The target is a (2Fe-2S)-binding protein from Zoogloeaceae. The site on it consists mainly of an acidic helical stretch and the loops nearby, and the binder is an antibody Fv with a heavy and a light chain.

Target sequence: MPTINVIEHNGIAHQLSADVGQSVMQAVTFAGISSMSADCGGACACATCHAYLDEAWMDRFPPVQETEDAMLDIVPERRPNSRLSCQLVLTEGMDGLTLHLPAAQF

Starting design: VH: QVQLVQSGAEVKKPGASVKVSCKASGYTFTDHSMHWVRQAPGQGLEWMGNIAPVVGHSNYAEKFKNRVTMTRDTSISTAYMELSRLRSDDTAVYYCARKAHVRTLAYWGQGTLVTVSS VL: DIVMTQSPLSLPVTPGEPASISCRSSQNLDYGSYPPYIEWYLQKPGQSPQLLIYKTSNLYSGVPDRFSGSGSGTDFTLKISRVEAEDVGVYYCFQTTQKPYTFGQGTKVEIK

Predicted structure:
């Protein structure tokens, strides 16, 4: 079970235990972290699961696909390391995965 | 290949509204954001906003947010930009442009001239 | 809003000679090790804009290699190593780092 680090915009850090095959959005939502609303439940049909993936981890996931890219284009503050956390599926060897949550979703 | 075909030129009076259409073909319409950019005669390019067609959510530049609405109809692969309360300084060519890979505006419509005169 | 300022605004050129266009942003566009999201467009007379350069220095498919882009922070440059007659038109820089996305005011390149 990888342990992931989630840092809210205000600097509050969470260390979450998550399951392989779970999305980062699922882990964050299950932990009750209010900075992520995840209104669409992970269907990649809204942008409320936006997060900033630490640069060291960007190559550990498949590249952003077209639909995710289009959704990211509507988030308030897109950065080069922006991802939809519903698209970040945990695999083995992701202990210490780190991401930051934005200040605003919409 | 990818084509964006816009509606024809329009002449409007101050205070009216205009709705420009942009019909997309040659790609999956919902996979790419659509952007709107205008250019007043003899002037530079100005980004107005964008829409994600899969959900219909739009972002507008602050300058336009109280007067512009960007929508789409996914059944006919068409994006729309409506600008209300037109002023003479809204006279411009209005372009739709699709994002290509890596956040670039590689595909542009032919432009739609909107003339606002009394 | 991020203001993009181009220099010069008018650039008369002789075919075969180099040309250089500057674009300055009002804010630092660096973000970690990522290339800044600066694009360059050419609008030929009577045409829609066409993409030349993306992510500061990447040449778009089909664009001649006489075009190049560089820069970081607040200062960005488009260079044409040998200007050809077909290169006339208005060049725009464009940032997509922060909404609203903004163009520079344009640089008109023309044969002198």
């Amino acid at each position: 079970m990888p342990t992931i680090n989630v840092i809210e915009h205000n600097g509050i850090a969470h260390q979450l235990s998550a399951d392989v095959g779970q999305s980062v959005m699922q882990a964050v939502t299950f932990a009750g972290i209010s900075s992520m609303s995840a209104d669409c439940g992970g269907a990649c049909a809204c942008a409320t699961c936006h997060a900033y993936l630490d640069e060291a981890w960007m190559d550990r996931f498949p590249p952003v696909q077209e639909t995710e890219d289009a959704m990211l284009d509507i988030v308030p503050e897109r950065r080069p390391n922006s991802r939809l956390s519903c698209q970040l599926v945990l695999t083995e060897g992701m202990d210490g995965l780190t991401l930051h949550l934005p200040a605003a979703q919409f | 290949q990818v084509q964006l075909v816009q509606s024809g030129a329009e002449v409007k009076k101050p205070g009216a509204s205009v709705k420009v259409s942009c019909k997309a073909s040659g790609y999956t319409f919902t996979d790419h954001s659509m952007h709107w950019v205008r250019q007043a005669p003899g002037q530079g390019l100005e980004w107005m906003g964008n829409i994600a067609p899969v959900v219909g959510h739009s972002n507008y530049a602050e300058k336009f947010k109280n007067r512009v609405t960007m929508t789409r109809d996914t059944s006919i692969s068409t994006a729309y930009m409506e600008l209300s309360r037109l002023r003479s300084d809204d006279t411009a060519v209005y372009y739709c442009a699709r994002k290509a890979h890596v956040r670039t505006l590689a595909y542009w419509g032919q432009g739609t001239l909107v003339t606002v005169s009394s | 809003d991020i203001v993009m300022t181009q220099s010069p605004l008018s650039l008369p050129v002789t075919p075969g000679e180099p040309a250089s266009i500057s674009c300055r942003s009002s804010q630092n566009l660096d973000y970690g090790s990522y290339p800044p999201y600066i694009e360059w467009y050419l609008q030929k007379p009577g045409q829609s804009p066409q993409l030349l350069i993306y992510k500061t220095s990447n040449l778009y498919s089909g664009v001649p290699d006489r075009f190049s882009g560089s820069g970081s922070g607040t200062d960005f440059t488009l260079k044409i190593s040998r200007v050809e007659a077909e290169d006339v038109g208005v060049y725009y820089c464009f940032q997509t780092t922060q909404k609203p996305y903004t163009f520079g005011q344009g640089t008109k390149v023309e044969i002198k």

Numbering runs sequentially along each chain, without an antibody scheme, and binder residues are always marked heavy or light. At the start, polar side chains from both chains surround target D73, heavy CDR-H2 covers target A45, M71 and I74, and light CDR-L1 lies against target E55 and R79 to N81. All structures and outcomes here are model predictions, so experiments might show something different. Each trial makes its replacements in the best design so far, the parent sequence, and is compared with it.

True or false: V to F at heavy position 54, R to N at heavy position 103 and Y to W at light position 31 make a weaker binder? True, predicted binding is far weaker. In the parent sequence these positions touch target M71, R78 and R79 to N81, respectively. The variant has no reliable pose, so the damage cannot be traced to one replacement.

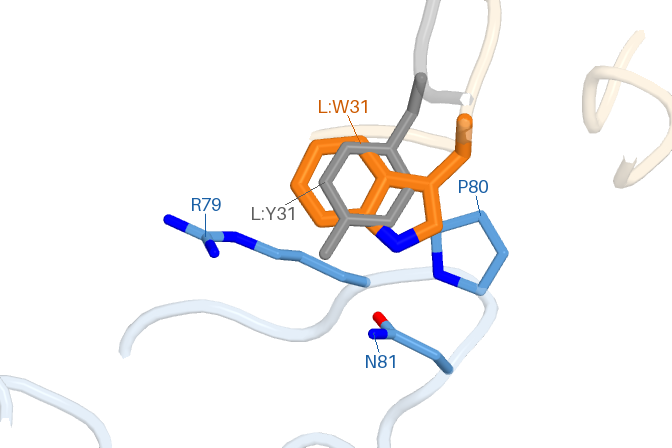
Y to W at light position 31, with the old side chain gray, the new one orange and target R79, P80 and N81 blue. Each close-up shows one of several predicted models, with close polar atoms joined by dashes; only those that persist from model to model count as bonds in the text.

Where would you sort N to M at heavy position 59 with Y to N at light positions 31 and 34: stronger, weaker or unchanged? Weaker, by prediction. Heavy N59 hydrogen-bonds to the target I74 backbone, and both tyrosines rest on target P80 and N81. The new contacts are uncertain, but methionine lacks that hydrogen-bonding amide, and asparagine offers less surface than a ring.

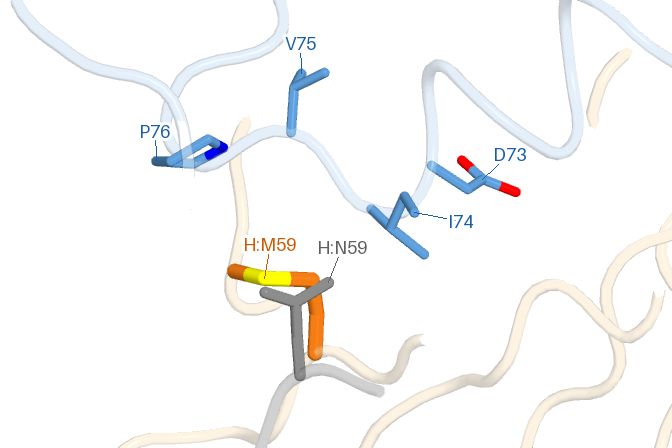
N to M at heavy position 59, near target D73 to P76.

Should you expect I to L at heavy position 51, Y to N at light position 31 and Y to F at light position 34 to boost binding? No, expect a steep decline. Heavy I51 only grazes target I74, so suspicion falls on the tyrosines covering target P80 and N81, though no dependable pose confirms it.

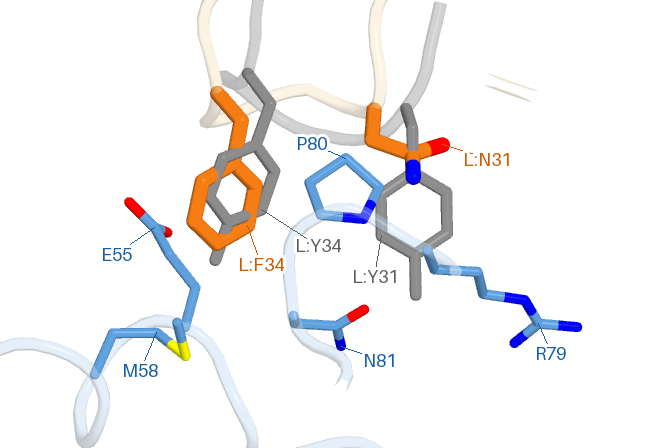
Y to F at light position 34 and Y to N at light position 31, near target E55, P80 and N81.

Could V to I at heavy position 55, G to N at light position 32 and T to L at light position 97 raise affinity? No, predicted binding stays level. Heavy I55 covers target A45 and M71 as valine does, and light position 32 still hardly reaches target E55. Light L97 adds a backbone hydrogen bond to target R79, with no net benefit for the set.

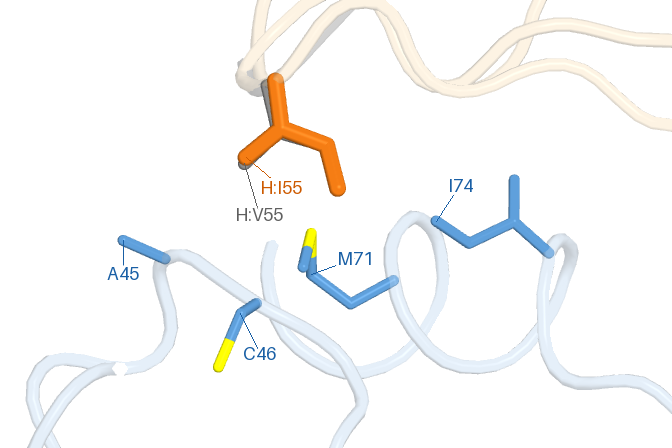
V to I at heavy position 55, beside target A45, C46, M71 and I74.

True or false: I to F at heavy position 51, G to S at light position 32 and K to R at light position 99 weaken binding? False, computed binding barely shifts. Light S32 gains a hydrogen bond to target E55, and light R99 bonds to the target backbone at P76 as well as D73 and V75. Heavy F51 makes no lasting contact, however, and light Y101 loses its bond to target D73, perhaps offsetting the gains.

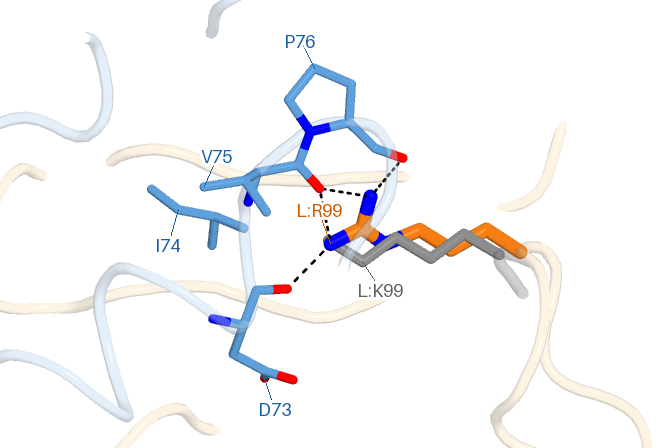
K to R at light position 99, beside target D73 to P76.

Stronger, weaker or unchanged: which fits A to L at heavy position 52, K to Y at heavy position 99 and K to W at light position 99? Much weaker, in the model. Heavy A52 sits on target I74, heavy K99 forms a salt bridge with target D73, and light K99 bonds to the target backbone. No convincing pose emerges, but removing positive charges beside an acidic helix is a plausible cost.

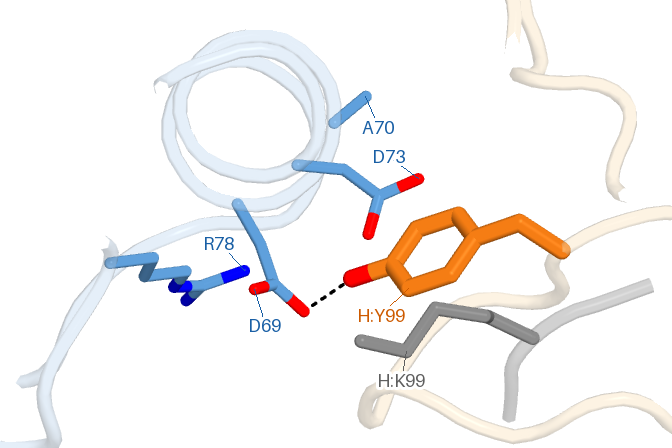
K to Y at heavy position 99, near target D69, A70, D73 and R78.

Would you expect a boost from D to N at heavy position 31, R to K at heavy position 103 and S to L at light position 33? No, a large decline is predicted. Heavy D31 hydrogen-bonds to target T67, heavy R103 lies against target R78, and light S33 hydrogen-bonds to target E55. Leucine's side chain cannot keep that last bond, but without a trustworthy pose the cause stays open.

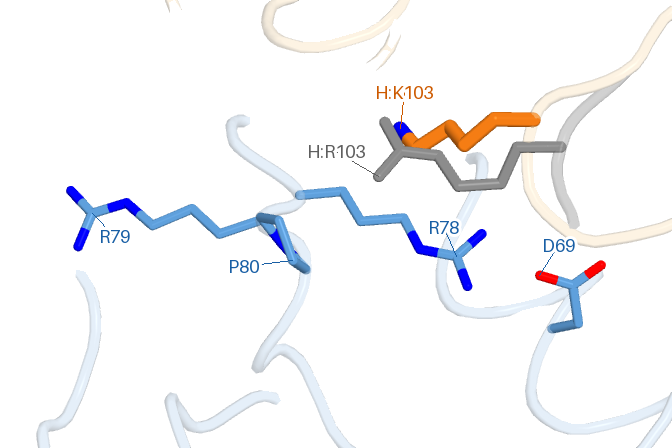
R to K at heavy position 103, near target D69 and R78 to P80.

Could N to H at heavy position 50, T to Q at light position 97 and Y to R at light position 101 tighten binding? No, it is expected to hold steady. Light R101 turns a hydrogen bond with target D73 into a salt bridge, while heavy H50 keeps the bond to that residue's backbone but loses the one to its side chain. These changes may cancel, and light Q97 merely brushes the target.

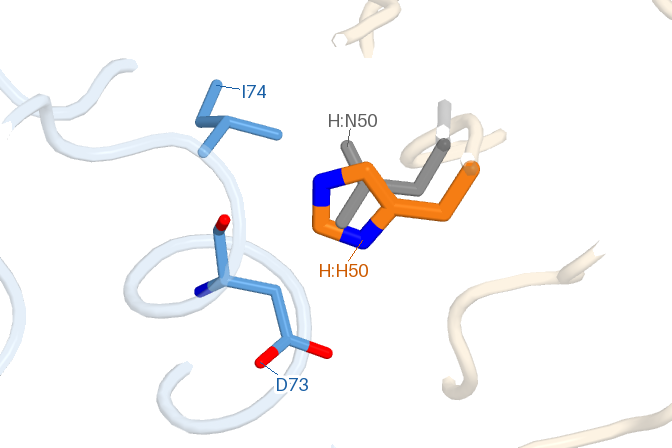
N to H at heavy position 50, beside target D73 and I74.

True or false: N to I at heavy position 59, Y to I at light position 31 and Y to R at light position 37 make a weaker binder? True, modelled binding falls sharply, and the starting design remains the parent sequence. The variant's placement is unclear, but it gives up rings that cover target P80 and groups that hydrogen-bond to target I74 and N81.

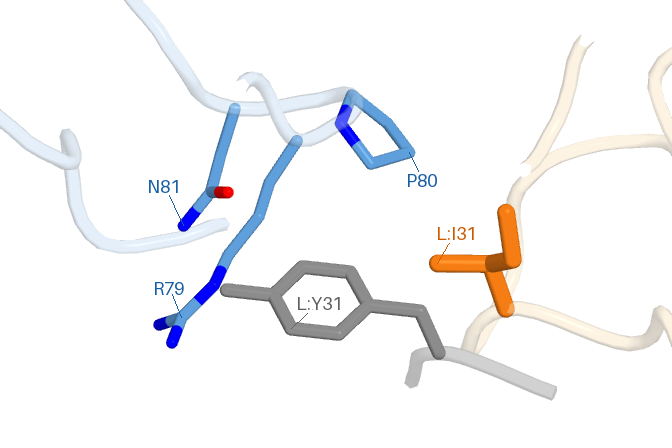
Y to I at light position 31, near target R79, P80 and N81.

How would you sort V to N at heavy position 55, V to L at heavy position 102 and Y to F at light position 34: stronger, weaker or unchanged? Stronger, by prediction, and this becomes the parent sequence. Heavy N55 keeps touching target M71 and adds a hydrogen bond to the target A45 backbone. Light F34 retains the packing on target E55, P80 and N81, suggesting that the hydroxyl is dispensable, and light S33 gains a backbone bond to target E55. Heavy L102 has no stable contact. The new bonds may help, but no replacement is tested alone.

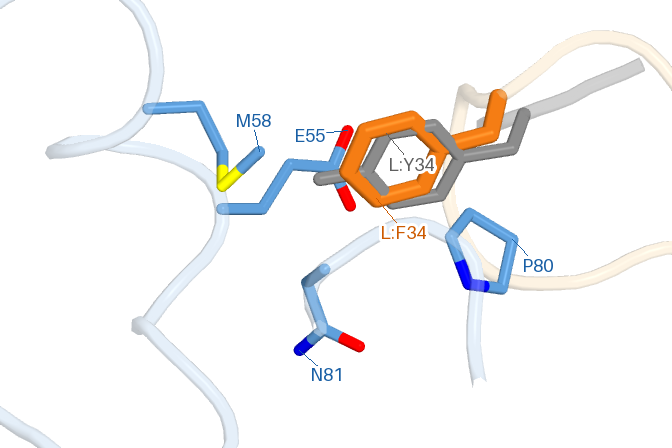
Y to F at light position 34, beside target E55, M58, P80 and N81.

Should you expect S to Y at position 33, H to N at position 101 and R to Y at position 103, all heavy, to boost binding? No, expect a severe drop. Heavy S33 hydrogen-bonds to target D73, heavy H101 has no regular partner, and heavy R103 touches target R78. Tyrosine may be too bulky for the serine's place, though the variant yields no reliable pose.

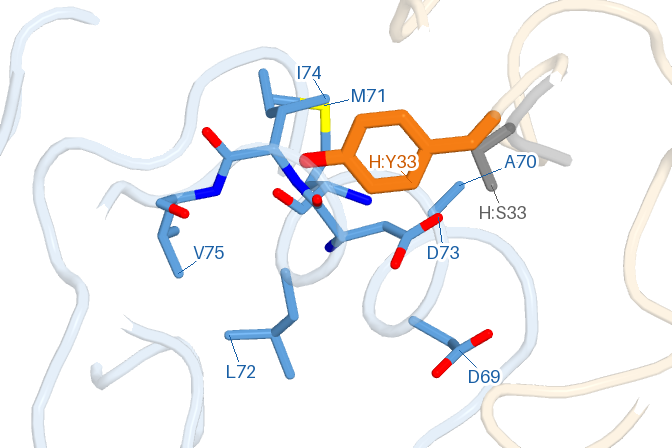
S to Y at heavy position 33, laid onto the parent sequence's pose near target D69 to V75.

Could A to L at heavy positions 52 and 100, with Y to F at light position 37, raise affinity? No, predicted affinity falls. Heavy L52 reaches target A70 and M71 as well as I74, but heavy V54 and N55 lose their packing on target M71, and heavy N59 its packing on target I74. The larger side chain may displace its neighbours. Heavy L100 and light F37 keep the old contacts.

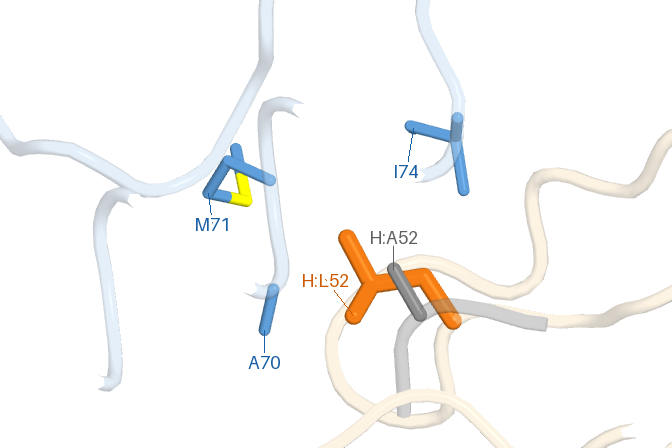
A to L at heavy position 52, beside target A70, M71 and I74.

True or false: N to F at position 55, H to I at position 57 and T to A at position 104, all heavy, weaken binding? False, computed binding strengthens, and all three enter the parent sequence. Heavy F55 trades a hydrogen bond for packing across target C44, A45 and M71. Heavy I57 keeps target I74 and exchanges target F106 for C46, while heavy A104 makes no persistent contact.

Elsewhere, heavy H101 engages target V64 and Q65, and the charge of heavy R103 is no longer close to target R78. Together with the nonpolar packing, this may outweigh the hydrogen bonds that heavy H35 and N50 lose to the target D73 side chain.

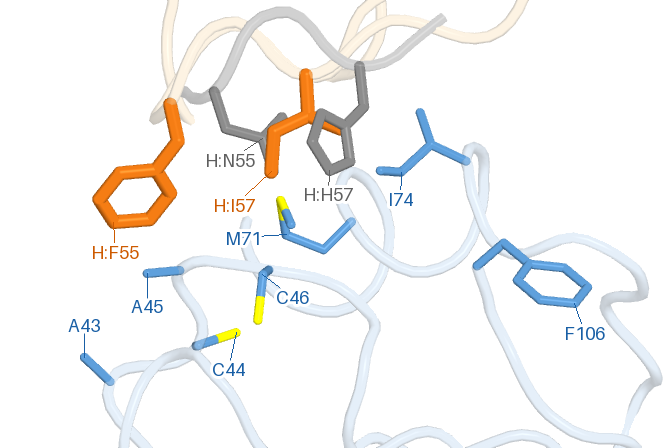
N to F at heavy position 55 and H to I at heavy position 57, near target A43 to C46, M71, I74 and F106.

Stronger, weaker or unchanged: where do D to E at heavy position 31, S to Y at heavy position 33 and K to Y at light position 99 belong? Far weaker, the model predicts. The original residues hydrogen-bond to target T67, D73 and V75. The new arrangement is unresolved, but crowding around target D73 is again a reasonable guess.

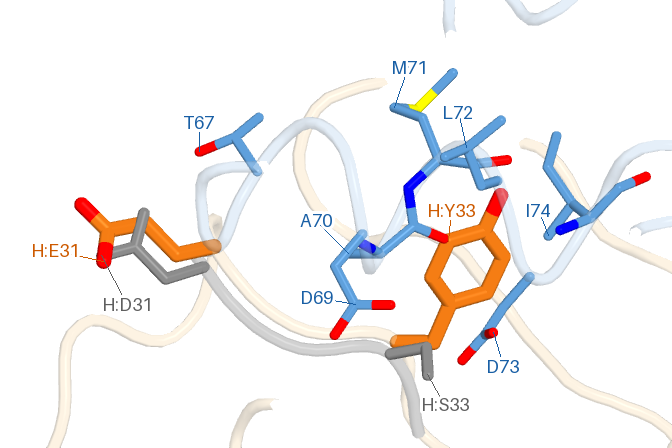
S to Y at heavy position 33 and D to E at heavy position 31, laid onto the parent sequence's pose near target T67, A70 and D73.

Would you expect a boost from F to L at heavy position 55, K to S at heavy position 99 and Y to L at light position 37? No, expect a large loss. The rings lying on target M71 and P80 disappear, and serine cannot reproduce the salt bridges from heavy K99 to target D69 and D73. With no credible pose, any of these could be responsible.

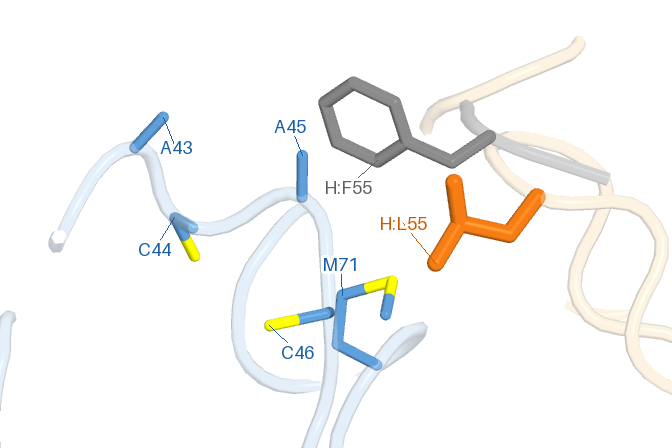
F to L at heavy position 55, near target A43 to C46 and M71.

Could H to V at heavy position 32, V to H at heavy position 54 and S to H at light position 33 tighten binding? No, it is predicted to weaken greatly. Heavy V32 only skims target E66, heavy H54 loses hold of target M71, and light H33 touches target E55 without the hydrogen bond. Heavy H101 also lets go of target V64, Q65 and D69. A restored bond from heavy H35 to target D73 apparently cannot compensate.

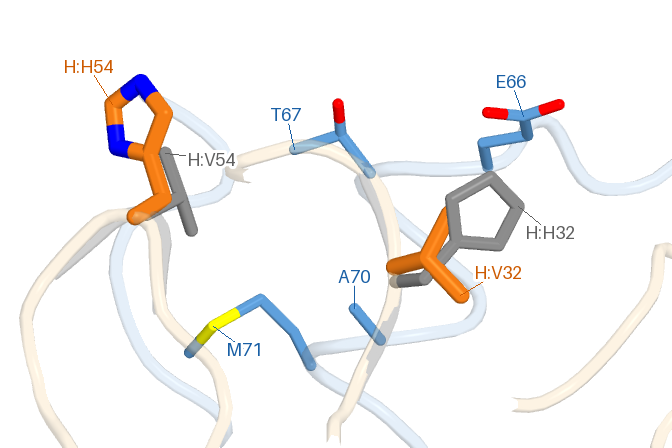
H to V at heavy position 32 and V to H at heavy position 54, near target E66, T67, A70 and M71.

True or false: N to R at heavy position 50, Y to D at light position 31 and F to R at light position 34 make a weaker binder? True, and by a wide predicted margin. Heavy N50 bonds to the target D73 backbone, and both rings cover target P80 and N81. Charged side chains probably suit that packing poorly, although the variant cannot be placed with confidence.

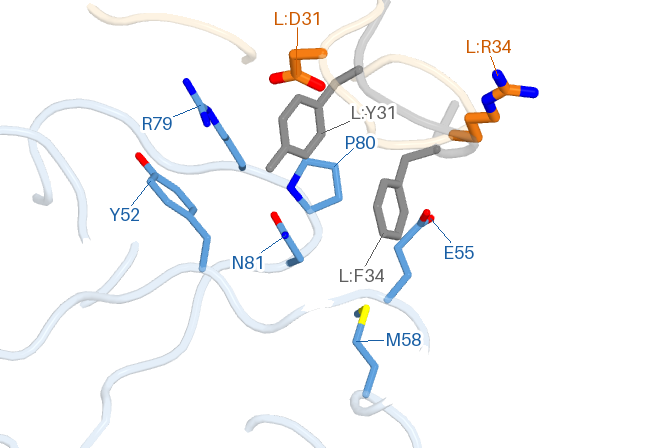
F to R at light position 34 and Y to D at light position 31, laid onto the parent sequence's pose near target E55, M58, P80 and N81.

Where would you sort F to N at position 55, S to A at position 58 and N to S at position 59, all heavy: stronger, weaker or unchanged? Stronger, as modelled, and the replacements are kept. Heavy N55 gives up target C44 but regains the hydrogen bond to the target A45 backbone, still touching target M71. Heavy S59 stays on target I74, heavy A58 has no steady partner, and light F34 loses contact with target M58. These contacts do not clearly explain the gain.

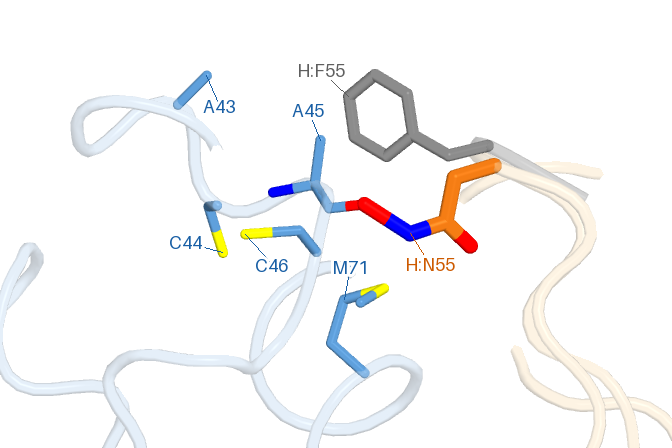
F to N at heavy position 55, beside target A43 to C46 and M71.

That design is the best overall, with far stronger predicted binding than the start: VH: QVQLVQSGAEVKKPGASVKVSCKASGYTFTDHSMHWVRQAPGQGLEWMGNIAPVNGIASYAEKFKNRVTMTRDTSISTAYMELSRLRSDDTAVYYCARKAHLRALAYWGQGTLVTVSS VL: DIVMTQSPLSLPVTPGEPASISCRSSQNLDYGSFPPYIEWYLQKPGQSPQLLIYKTSNLYSGVPDRFSGSGSGTDFTLKISRVEAEDVGVYYCFQTTQKPYTFGQGTKVEIK

Its heavy chain carries V to N at position 55, H to I at position 57, S to A at position 58, N to S at position 59, V to L at position 102 and T to A at position 104. Its light chain carries Y to F at position 34.

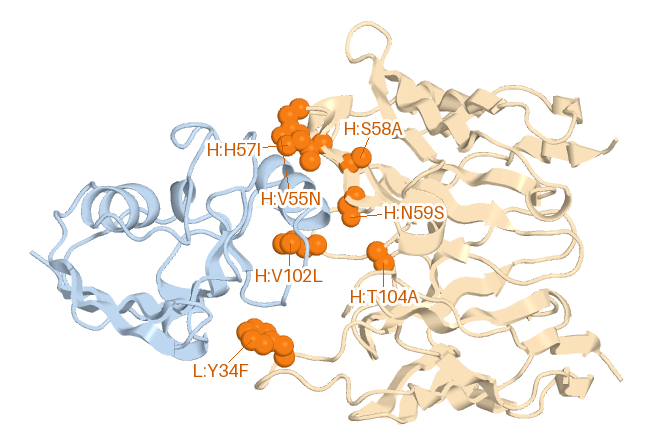
The final complex, with the target pale blue, the binder pale orange and side chains that differ from the start as orange spheres.

Because replacements come in groups, preferences at single positions are inferences. Around target D69 and D73, the predictions favor a positive charge at heavy position 99, a small hydrogen-bonding residue at heavy position 33, and lysine or arginine at light position 99 to reach the target backbone. In the final design, heavy H101 and L102 also engage target V64 and D69, while heavy D31 and H32 meet target E66.

Over target A45, M71 and I74, the predictions favor compact heavy A52 and V54, alongside heavy I57 and S59. Heavy position 55 is more permissive, with asparagine and phenylalanine each appearing in an improved design. Against target P80 and N81, the favored residues are tyrosine at light positions 31 and 37 and an aromatic ring at light position 34, with light S33 hydrogen-bonding to target E55.

The predictions argue against adding bulk at heavy positions 33, 52 and 54, replacing light Y31, removing the charge at position 99 of either chain, or gaining a contact at the expense of its neighbours' contacts.